# Tuning a minibinder against a Mycobacteroides 5' nucleotidase

The binder covers an exposed β-strand and the neighbouring loops of an NT5C-type 5' nucleotidase from Mycobacteroides. This surface offers backbone groups for hydrogen bonding amid a mix of hydrophobic, polar and charged side chains.

Target sequence: MARVGVDLDGVLYDFGDAFRDYLVSRHNWDITRCQAPRRWEFYEDWGISSKGFVDICNAAADARALWCVKPLLGAYPTWEALRKLKRAGHSVHVITNRNFGTHPAVSHEETAKWLRVHDVLYDTLTFSADKTVIETEYFIEDNADNYLALEKAGCRSVLINRPWNHHVESAWRVDSVACFVDLVLGETA

Starting binder, 63 residues: MRKIKIEFDKKDDPTLTIPYDDDKSVTIKNVESVSSLDEEDYAIVYVTTKKGNSVIIVIPKDN

Predicted complex (target, then binder):
């Protein structure tokens, strides 16, 4: 059976929405300044520099306000899809590069807590900048660079369609985690 | 309670095998150092690769 890799941010977790909510609720930003992300550097469209973005994310992580508030992207179909993988004898490996905070352990703790609170089914949770660190046969990602790195490593890399990855040509694409799971189950049957 | 053991591939690269279920494991290559914590709800493995990458693997214990 297959080892299936799943990203968090942009796949299971709406990071852009969580970041916007932090700014609006904790810093009284006008929500009209925070349009839906249309590119990877979405915060620049809101007038935030790359350094400013990192500083805000670190502060939000330290305040335990970045990883614990936002609902899941398409929760019901997504959770059921992960259960389908497990019932078929596949393993689910969540791999994420979450390291914001003065002490990144806060982000790691909040991530594990969020997965537990929402009863997300997974076999391992890995914090790594390198998504290829654990060998997987299938991987769903939203980030173009990670998608390509996984493909080069010999993984069946699948790109979930997001505005910030439309530029990747000839990518193997899905619109949802449920579609990705159907692909995996169809190919491994 | 499962214990984490380093298993080296004596041919080429130090390779860590981390079991997460009966007869199931994940493998990390080019391992420099390993430590672990055995918490009530999780086993946590801290790995540094020879390239200097820090990796943390969290394995939930059965709920």
């Amino acid at each position: 059976m297959a080892r299936v890799g799943v990203d968090l941010d942009g796949v299971l977790y709406d990071f852009g929405d969580a970041f916007r909510d932090y700014l609006v609720s904790r810093h009284n930003w006008d929500i009209t300044r925070c349009q839906a992300p249309r590119r990877w550097e979405f915060y620049e469209d809101w007038g935030i520099s790359s350094k400013g973005f990192v500083d805000i994310c670190n502060a939000a992580a330290d305040a335990r306000a970045l990883w614990c508030v936002k609902p899941l992207l398409g929760a019901y179909p997504t959770w059921e899809a992960l259960r389908k993988l497990k019932r078929a004898g596949h393993s689910v490996h969540v791999i994420t590069n979450r390291n914001f905070g003065t002490h990144p352990a806060v982000s790691h703790e909040e991530t594990a807590k969020w997965l537990r609170v929402h009863d997300v089914l997974y076999d391992t949770l890995t914090f790594s900048a390198d998504k290829t660190v654990i060998e997987t046969e299938y991987f769903i990602e939203d980030n173009a660079d990670n998608y390509l790195a996984l493909e080069k490593a010999g993984c069946r890399s699948v790109l979930i369609n997001r505005p910030w990855n439309h530029h990747v040509e000839s990518a193997w694409r899905v619109d949802s985690v449920a579609c990705f799971v159907d692909l995996v189950l169809g190919e491994t049957a | 309670m499962r214990k984490i053991k380093i298993e080296f591939d004596k041919k080429d690269d130090p390779t860590l095998t981390i079991p997460y279920d009966d007869d199931k494991s994940v493998t990390i290559k080019n391992v420099e150092s390993v430590s672990s914590l055995d918490e009530e709800d999780y086993a946590i493995v801290y790995v540094t690769t020879k390239k200097g990458n820090s990796v943390i693997i969290v394995i939930p214990k059965d709920n």

At the start, the binder's fifth strand pairs with that target strand: binder Ile56 and Val58 form backbone hydrogen bonds with target Phe127 and Leu125, respectively. Tyr20 in the binder's first strand and Val26 in its second extend the footprint toward target His93 and Ile134.

Nothing here has been assayed, and all structures and effects on binding are a model's predictions. Each step mutates the running best, which is initially the starting design.

## Step 1: Y20T + T27Y

Q: What happens when the binder's Tyr20 and Thr27 trade side chains?

A: The design ranks far lower, and the start is kept. Binder Tyr20 hydrogen-bonds to target Ser91 and rests against His93, Asp123 and Thr124, whereas the short threonine only grazes Ser91 and His93. The new Tyr27 gains no firm contact in return, so the loss of covered surface may contribute.

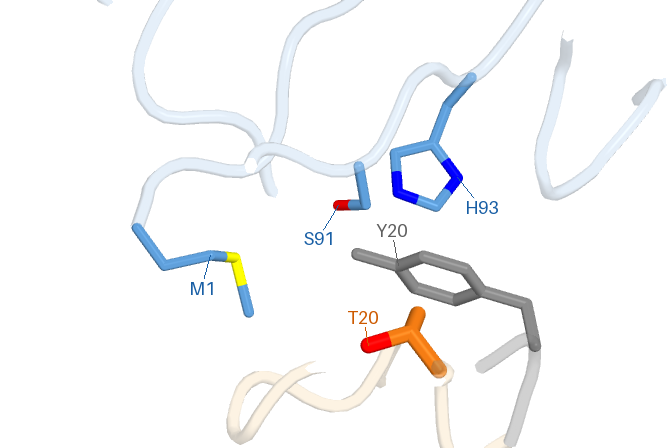
Y20T, with the old binder laid onto the new pose, shows the old side chain in gray, the new one in orange and target Met1, Ser91 and His93 in blue. The close-ups each come from a single predicted structure, whose polar contacts are dashed; the discussion ignores those that don't recur across predictions.

## Step 2: Y20F + T27I

Q: What if both positions become more hydrophobic?

A: Predicted affinity increases, and this becomes the running best. Binder Phe20 gives up the hydrogen bond to target Ser91 but keeps its ring against His93, Asp123 and Thr124. Where binder Thr27 only skimmed the target, Ile27 lies against target Glu135 and forms a backbone hydrogen bond with it. Isoleucine suits β-strands and may help seat the second strand, though the two mutations' contributions cannot be separated.

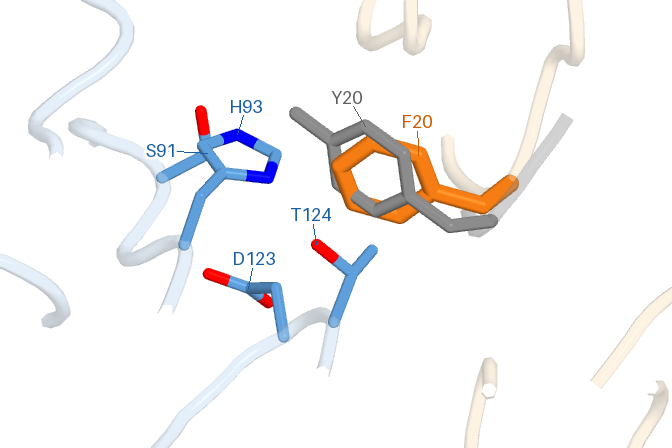
Y20F is shown with target Ser91, His93, Asp123 and Thr124.

## Step 3: I28E + V58A

Q: How does the binder respond to a charge in its second strand and a smaller residue in its fifth?

A: Predicted binding is greatly reduced, so both are discarded. Binder Glu28 still touches target Val133, and Ala58 retains the backbone bond to target Leu125, leaving the drop unexplained by contacts. A carboxylate beside a hydrophobic residue could be costly, as could alanine's weaker preference for strands.

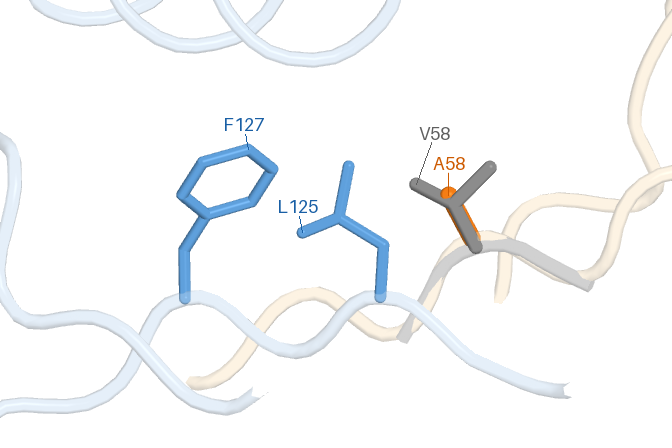
V58A appears beside target Leu125 and Phe127.

## Step 4: I56Q + I57A

Q: What comes of replacing adjacent isoleucines in the pairing strand with glutamine and alanine?

A: The variant ranks far below the running best, which stays. Binder Gln56 loses the backbone bond and close contact with target Phe127, while Ala57 cannot reach target Ile134 as isoleucine did. Removing both branched, hydrophobic side chains probably loosens the strand pairing.

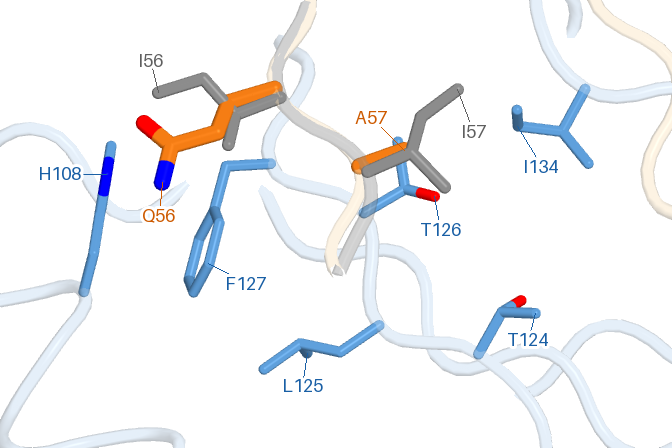
I56Q and I57A are drawn with target His108, Thr124 through Phe127, and Ile134.

## Step 5: V26A + V58I

Q: What if one binder valine shrinks while another grows?

A: Predicted binding is essentially unchanged, and neither mutation is kept. Binder Ala26 only brushes target Ile134, which valine contacted closely. Binder Ile58 keeps its backbone bond and adds contact with target Leu125 and Phe127. A gain may offset a loss, or both effects may be small.

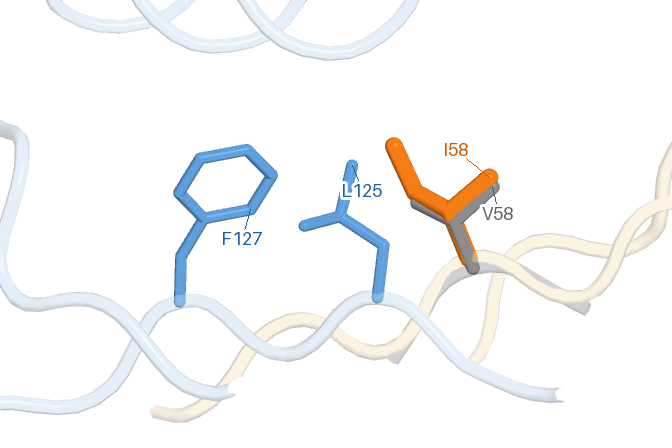
V58I is shown next to target Leu125 and Phe127.

## Step 6: F20M + I56T

Q: How do a flexible methionine at 20 and a polar threonine at 56 fare?

A: Predicted affinity decreases, so the running best stands. Binder Met20 reaches target Asp123 and Thr124 but lacks the ring's contact with His93. Binder Thr56, branched like isoleucine, preserves the backbone bond and contact with target Phe127. Nearby, binder Ile57 and Ile59 lose their hold on target Ile134 and Thr124, suggesting a looser fit.

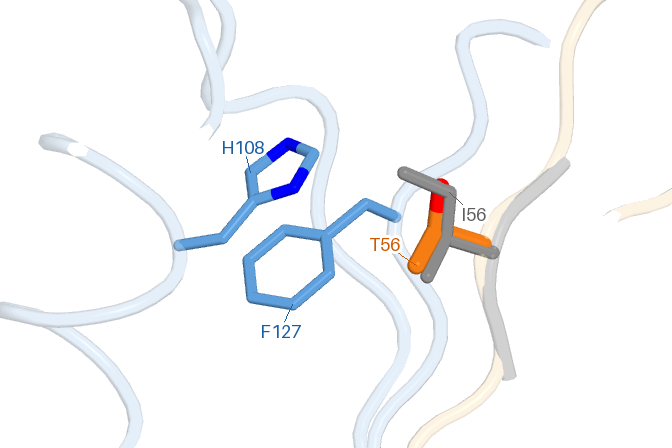
I56T appears with target His108 and Phe127.

## Step 7: K24E + N53R

Q: What does changing the charges at the interface's rim do?

A: The pair is expected to reduce affinity and is dropped. Binder Glu24 touches target Met1 as lysine did, and Arg53 passes near target Asp130 without forming a salt bridge. Neither new charge finds a firm partner, and binder Ile57 and Ile59 again lose contacts, but the cause is unclear.

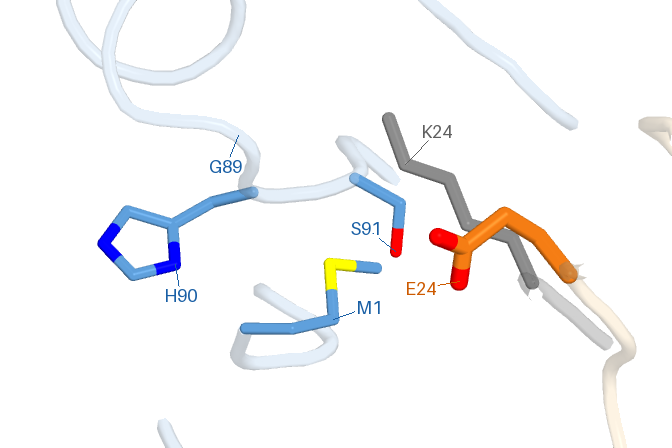
K24E is drawn with target Met1, Gly89, His90 and Ser91.

## Step 8: F20S + V58I

Q: What if serine replaces the ring at 20 while position 58 grows?

A: The design ranks about level with the running best, which is retained. Binder Ser20 makes no lasting target contact, while Ile58 again nestles against target Leu125 and Phe127. Binder Lys24 and Ser25 pick up hydrogen bonds to target Gly89 and Arg3. The ring is dispensable in this combination, perhaps because these contacts compensate.

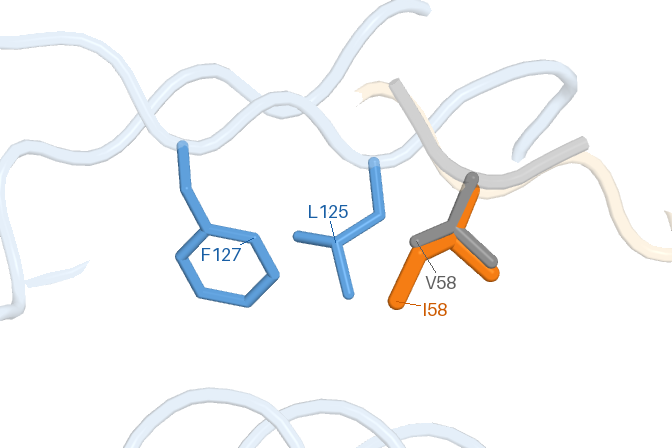
V58I is seen alongside target Leu125 and Phe127.

## Step 9: I57Y + P60M

Q: How does the fifth strand respond to larger side chains?

A: Predicted affinity stays about the same, and the pair is not adopted. Binder Tyr57 leaves target Ile134 for Phe127 and His108, hydrogen-bonding to the histidine and pairing with the backbone of Leu125. Binder Met60 loses proline's contact with target Tyr122, and binder Val55 parts from target Ser128 and Val133. The strand appears to shift register, exchanging contacts without net benefit.

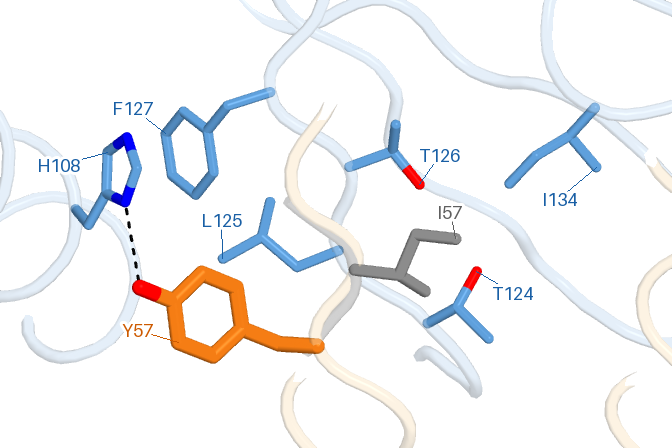
I57Y is shown with target His108, Thr124 through Phe127, and Ile134.

## Step 10: K24S + V26Q

Q: What do neutral polar residues do in the second strand?

A: Predicted affinity decreases sharply, and the running best holds. Binder Ser24 has little of lysine's contact with target Met1. Binder Gln26 still meets target Ile134 and also reaches His93, but it puts an amide beside a hydrophobic side chain. Stripping water from that amide may cost more than the contact returns.

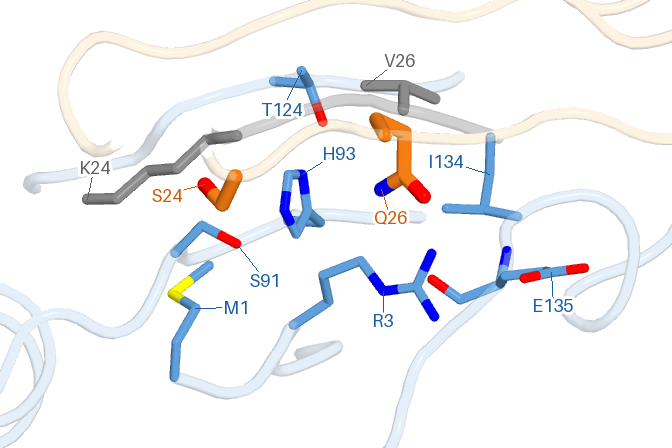
V26Q and K24S appear with target residues including Met1, His93 and Ile134.

## Step 11: F20Y + V58I

Q: What if tyrosine returns to position 20, together with isoleucine at 58?

A: Predicted binding is effectively unchanged, so neither is carried forward. Binder Tyr20 stays against target His93 and hydrogen-bonds to Asp123, and binder Ile58 adds contact with target Leu125. The hydroxyl seems tolerable, which hints that Ile27 matters in step 2, without proving it.

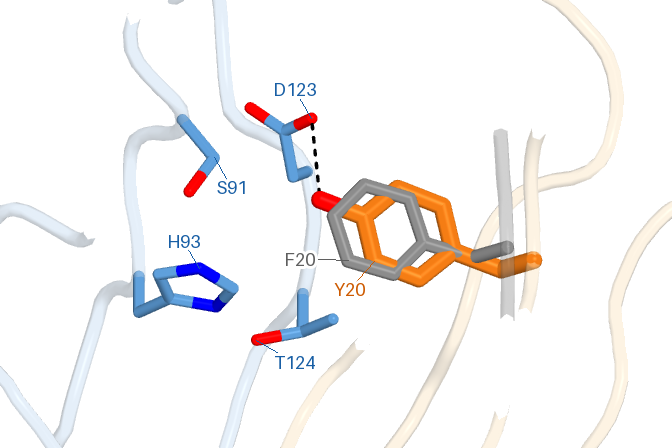
F20Y is drawn among target Ser91, His93, Asp123 and Thr124.

## Step 12: I56T + P60A

Q: How does threonine at 56 fare when alanine replaces the proline at 60?

A: It ranks about the same, leaving the running best in place. Binder Thr56 maintains the pairing with target Phe127. Binder Ala60 trades contact with target Tyr122 for a backbone bond to Asp123, plausibly because alanine has the amide hydrogen that proline lacks. Threonine at 56 is thus acceptable in at least one setting.

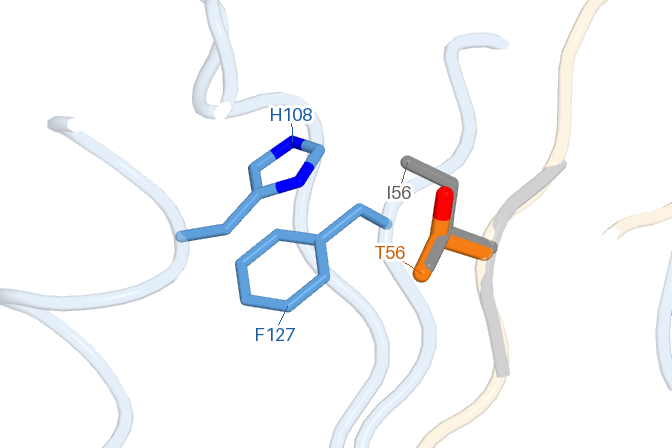
I56T is shown near target His108 and Phe127.

## Step 13: I27F + I57L

Q: What happens when two isoleucines change shape but stay hydrophobic?

A: The design ranks lower and is set aside. Binder Phe27 keeps the backbone bond to target Glu135 but leans on Arg3, and binder Leu57 contacts target Thr124 in place of Ile134. Both mutations remove branching at the β-carbon, which may help these strands hold their shape.

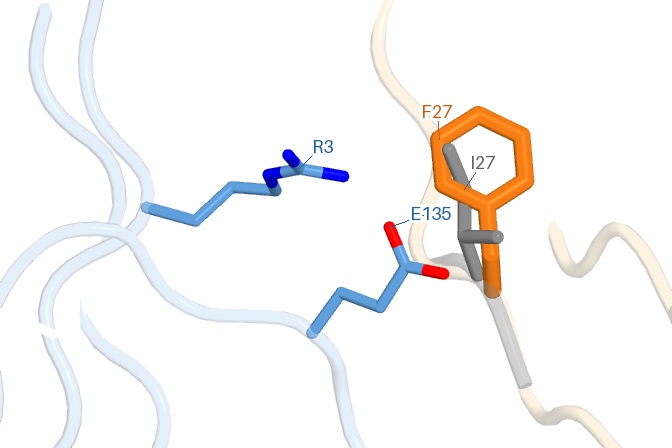
I27F appears with target Arg3 and Glu135.

## Step 14: D22P + K50I

Q: What is the effect of replacing two charged residues in the binder's loops?

A: Predicted binding is improved, making this the new running best. Neither position has a persistent target contact before or after. Elsewhere, binder Arg2 gains a salt bridge to target Asp123 and a hydrogen bond to its backbone, despite nearing the like-charged target Lys86. The benefit is presumably indirect: proline may stiffen its loop, or isoleucine may alter the binder's own packing.

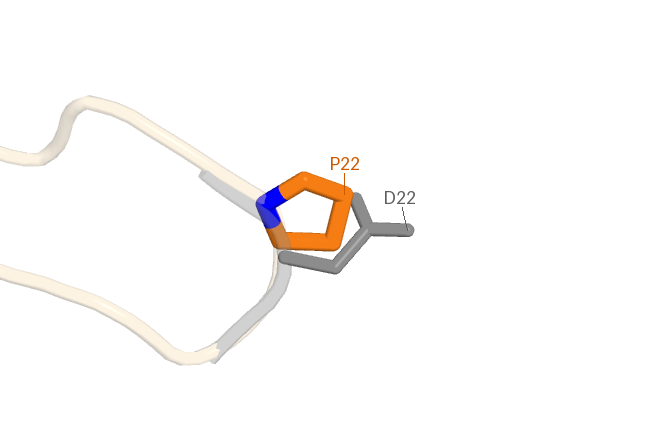
D22P is shown with no target residue close enough to draw.

## Step 15: I56V + V58I

Q: What if the isoleucine at 56 and the valine at 58 swap places?

A: Predicted affinity holds roughly steady, and the running best remains. Both backbone bonds survive, and both positions still touch target Phe127. Binder Val56 adds contact with target His108, and Ile58 with target Leu125. These similar branched residues seem to serve equally well in either order.

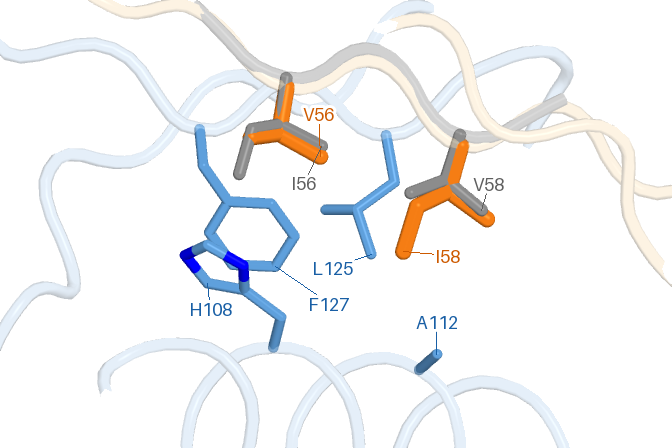
I56V and V58I are drawn with target His108, Ala112, Leu125 and Phe127.

## Step 16: I56V + I59V

Q: What follows from shortening the isoleucines at 56 and 59 to valine?

A: Predicted binding is reduced, so the pair is not kept. Binder Val56 behaves as in step 15, but Val59 scarcely reaches target Thr124, against which isoleucine rested. Binder Arg2 also loses its bonds to target Asp123. The comparison points toward position 59, although the two variants differ at 58 as well.

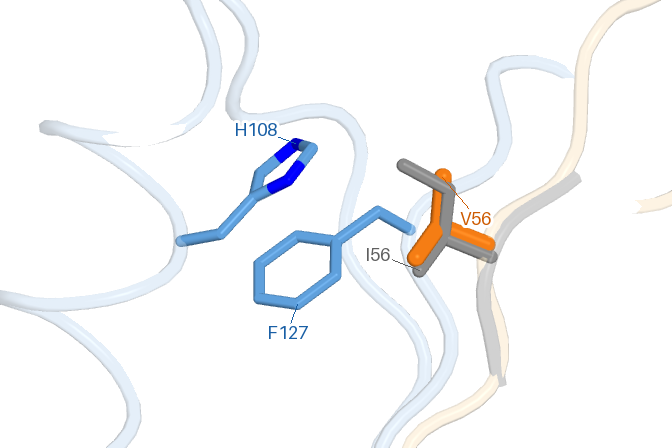
I56V is seen beside target His108 and Phe127.

## Step 17: Y42D + I57T

Q: How do an aspartate in the fourth strand and a threonine in the fifth affect the design?

A: They are expected to reduce affinity greatly and are discarded. Binder Asp42 forms a salt bridge with target Arg116, which tyrosine only grazed, and Thr57 hydrogen-bonds to target Thr126, where isoleucine made nonpolar contact. Binder Arg2 lets go of target Asp123. The new polar bonds must compete with water, and the larger side chains they replace may have supported the binder's fold.

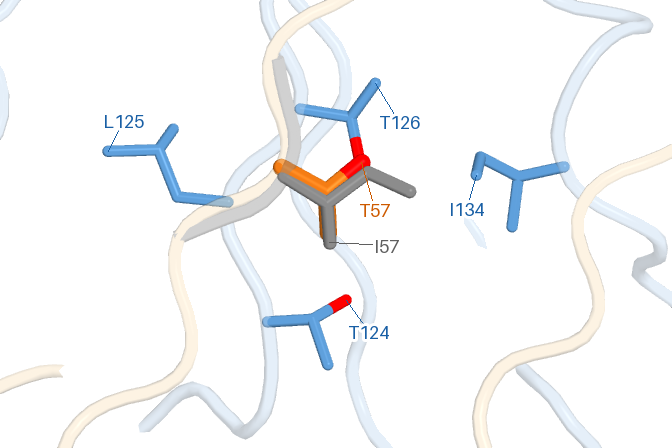
I57T appears with target Thr124, Leu125, Thr126 and Ile134.

## Step 18: V26Q + I59M

Q: What do longer, more flexible side chains do at 26 and 59?

A: The variant ranks far lower and is not carried forward. Binder Gln26 stays against target Ile134 and hydrogen-bonds to the backbone of Glu135, but loses valine's contact with Thr124. Binder Met59 still touches that threonine, while Arg2 again loses target Asp123. Together with step 10, this suggests that glutamine fits poorly at 26, though it is never tested alone.

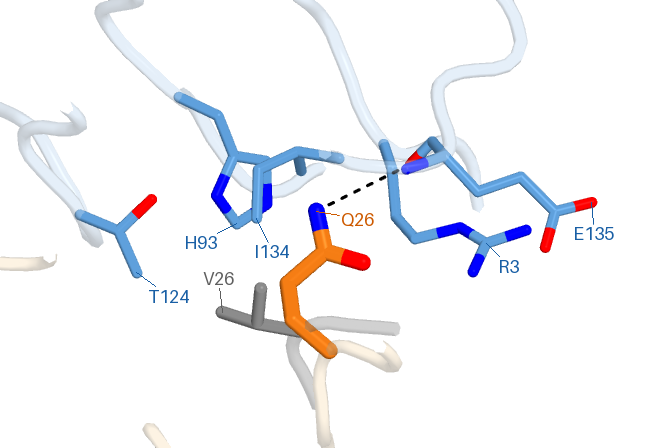
V26Q is shown with target Arg3, His93, Thr124, Ile134 and Glu135.

## The resulting design

The overall best comes from step 14. It carries Y20F + D22P + T27I + K50I, ranks higher than the start and has a confidently predicted interface.

Final sequence: MRKIKIEFDKKDDPTLTIPFDPDKSVIIKNVESVSSLDEEDYAIVYVTTIKGNSVIIVIPKDN

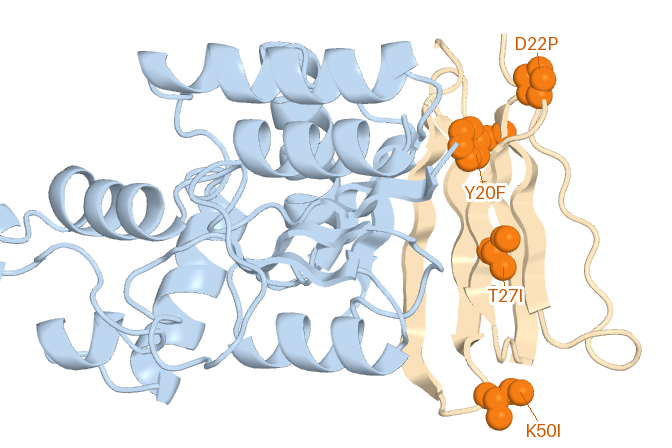
The whole final complex shows the target in pale blue, the binder in pale orange and the side chains that differ from the start as orange spheres.

## What this target wants from a binder

The predictions favor a binder strand that pairs with the backbone of target Leu125 and Phe127 and carries mostly hydrophobic, β-branched side chains. Because mutations always come in pairs, preferences at single positions are inferences. Binder position 56 suits isoleucine and accepts valine or threonine in some combinations, while 58 takes valine or isoleucine. Isoleucine is favored at 57 and 59, against target Thr126 and Thr124, although tyrosine at 57 is tolerated with rearranged contacts.

In the binder's second strand, the predictions favor a small nonpolar residue at 26 and isoleucines at 27 and 28, covering target Val133 to Glu135, with binder Lys29 forming a salt bridge to that glutamate. An aromatic ring at binder position 20 fits against target His93 but is not essential, and position 60 is permissive. The binder's Pro22 and Ile50 are favored together, despite making no steady contact.

The changes to avoid are those in the lowest-ranking pairs: glutamine at 26 or 56, glutamate at 28, alanine at 57 or 58, Y42D + I57T, and Y20T + T27Y. An added hydrogen bond or salt bridge is no guarantee of higher predicted affinity, especially when it costs a branched hydrophobic side chain.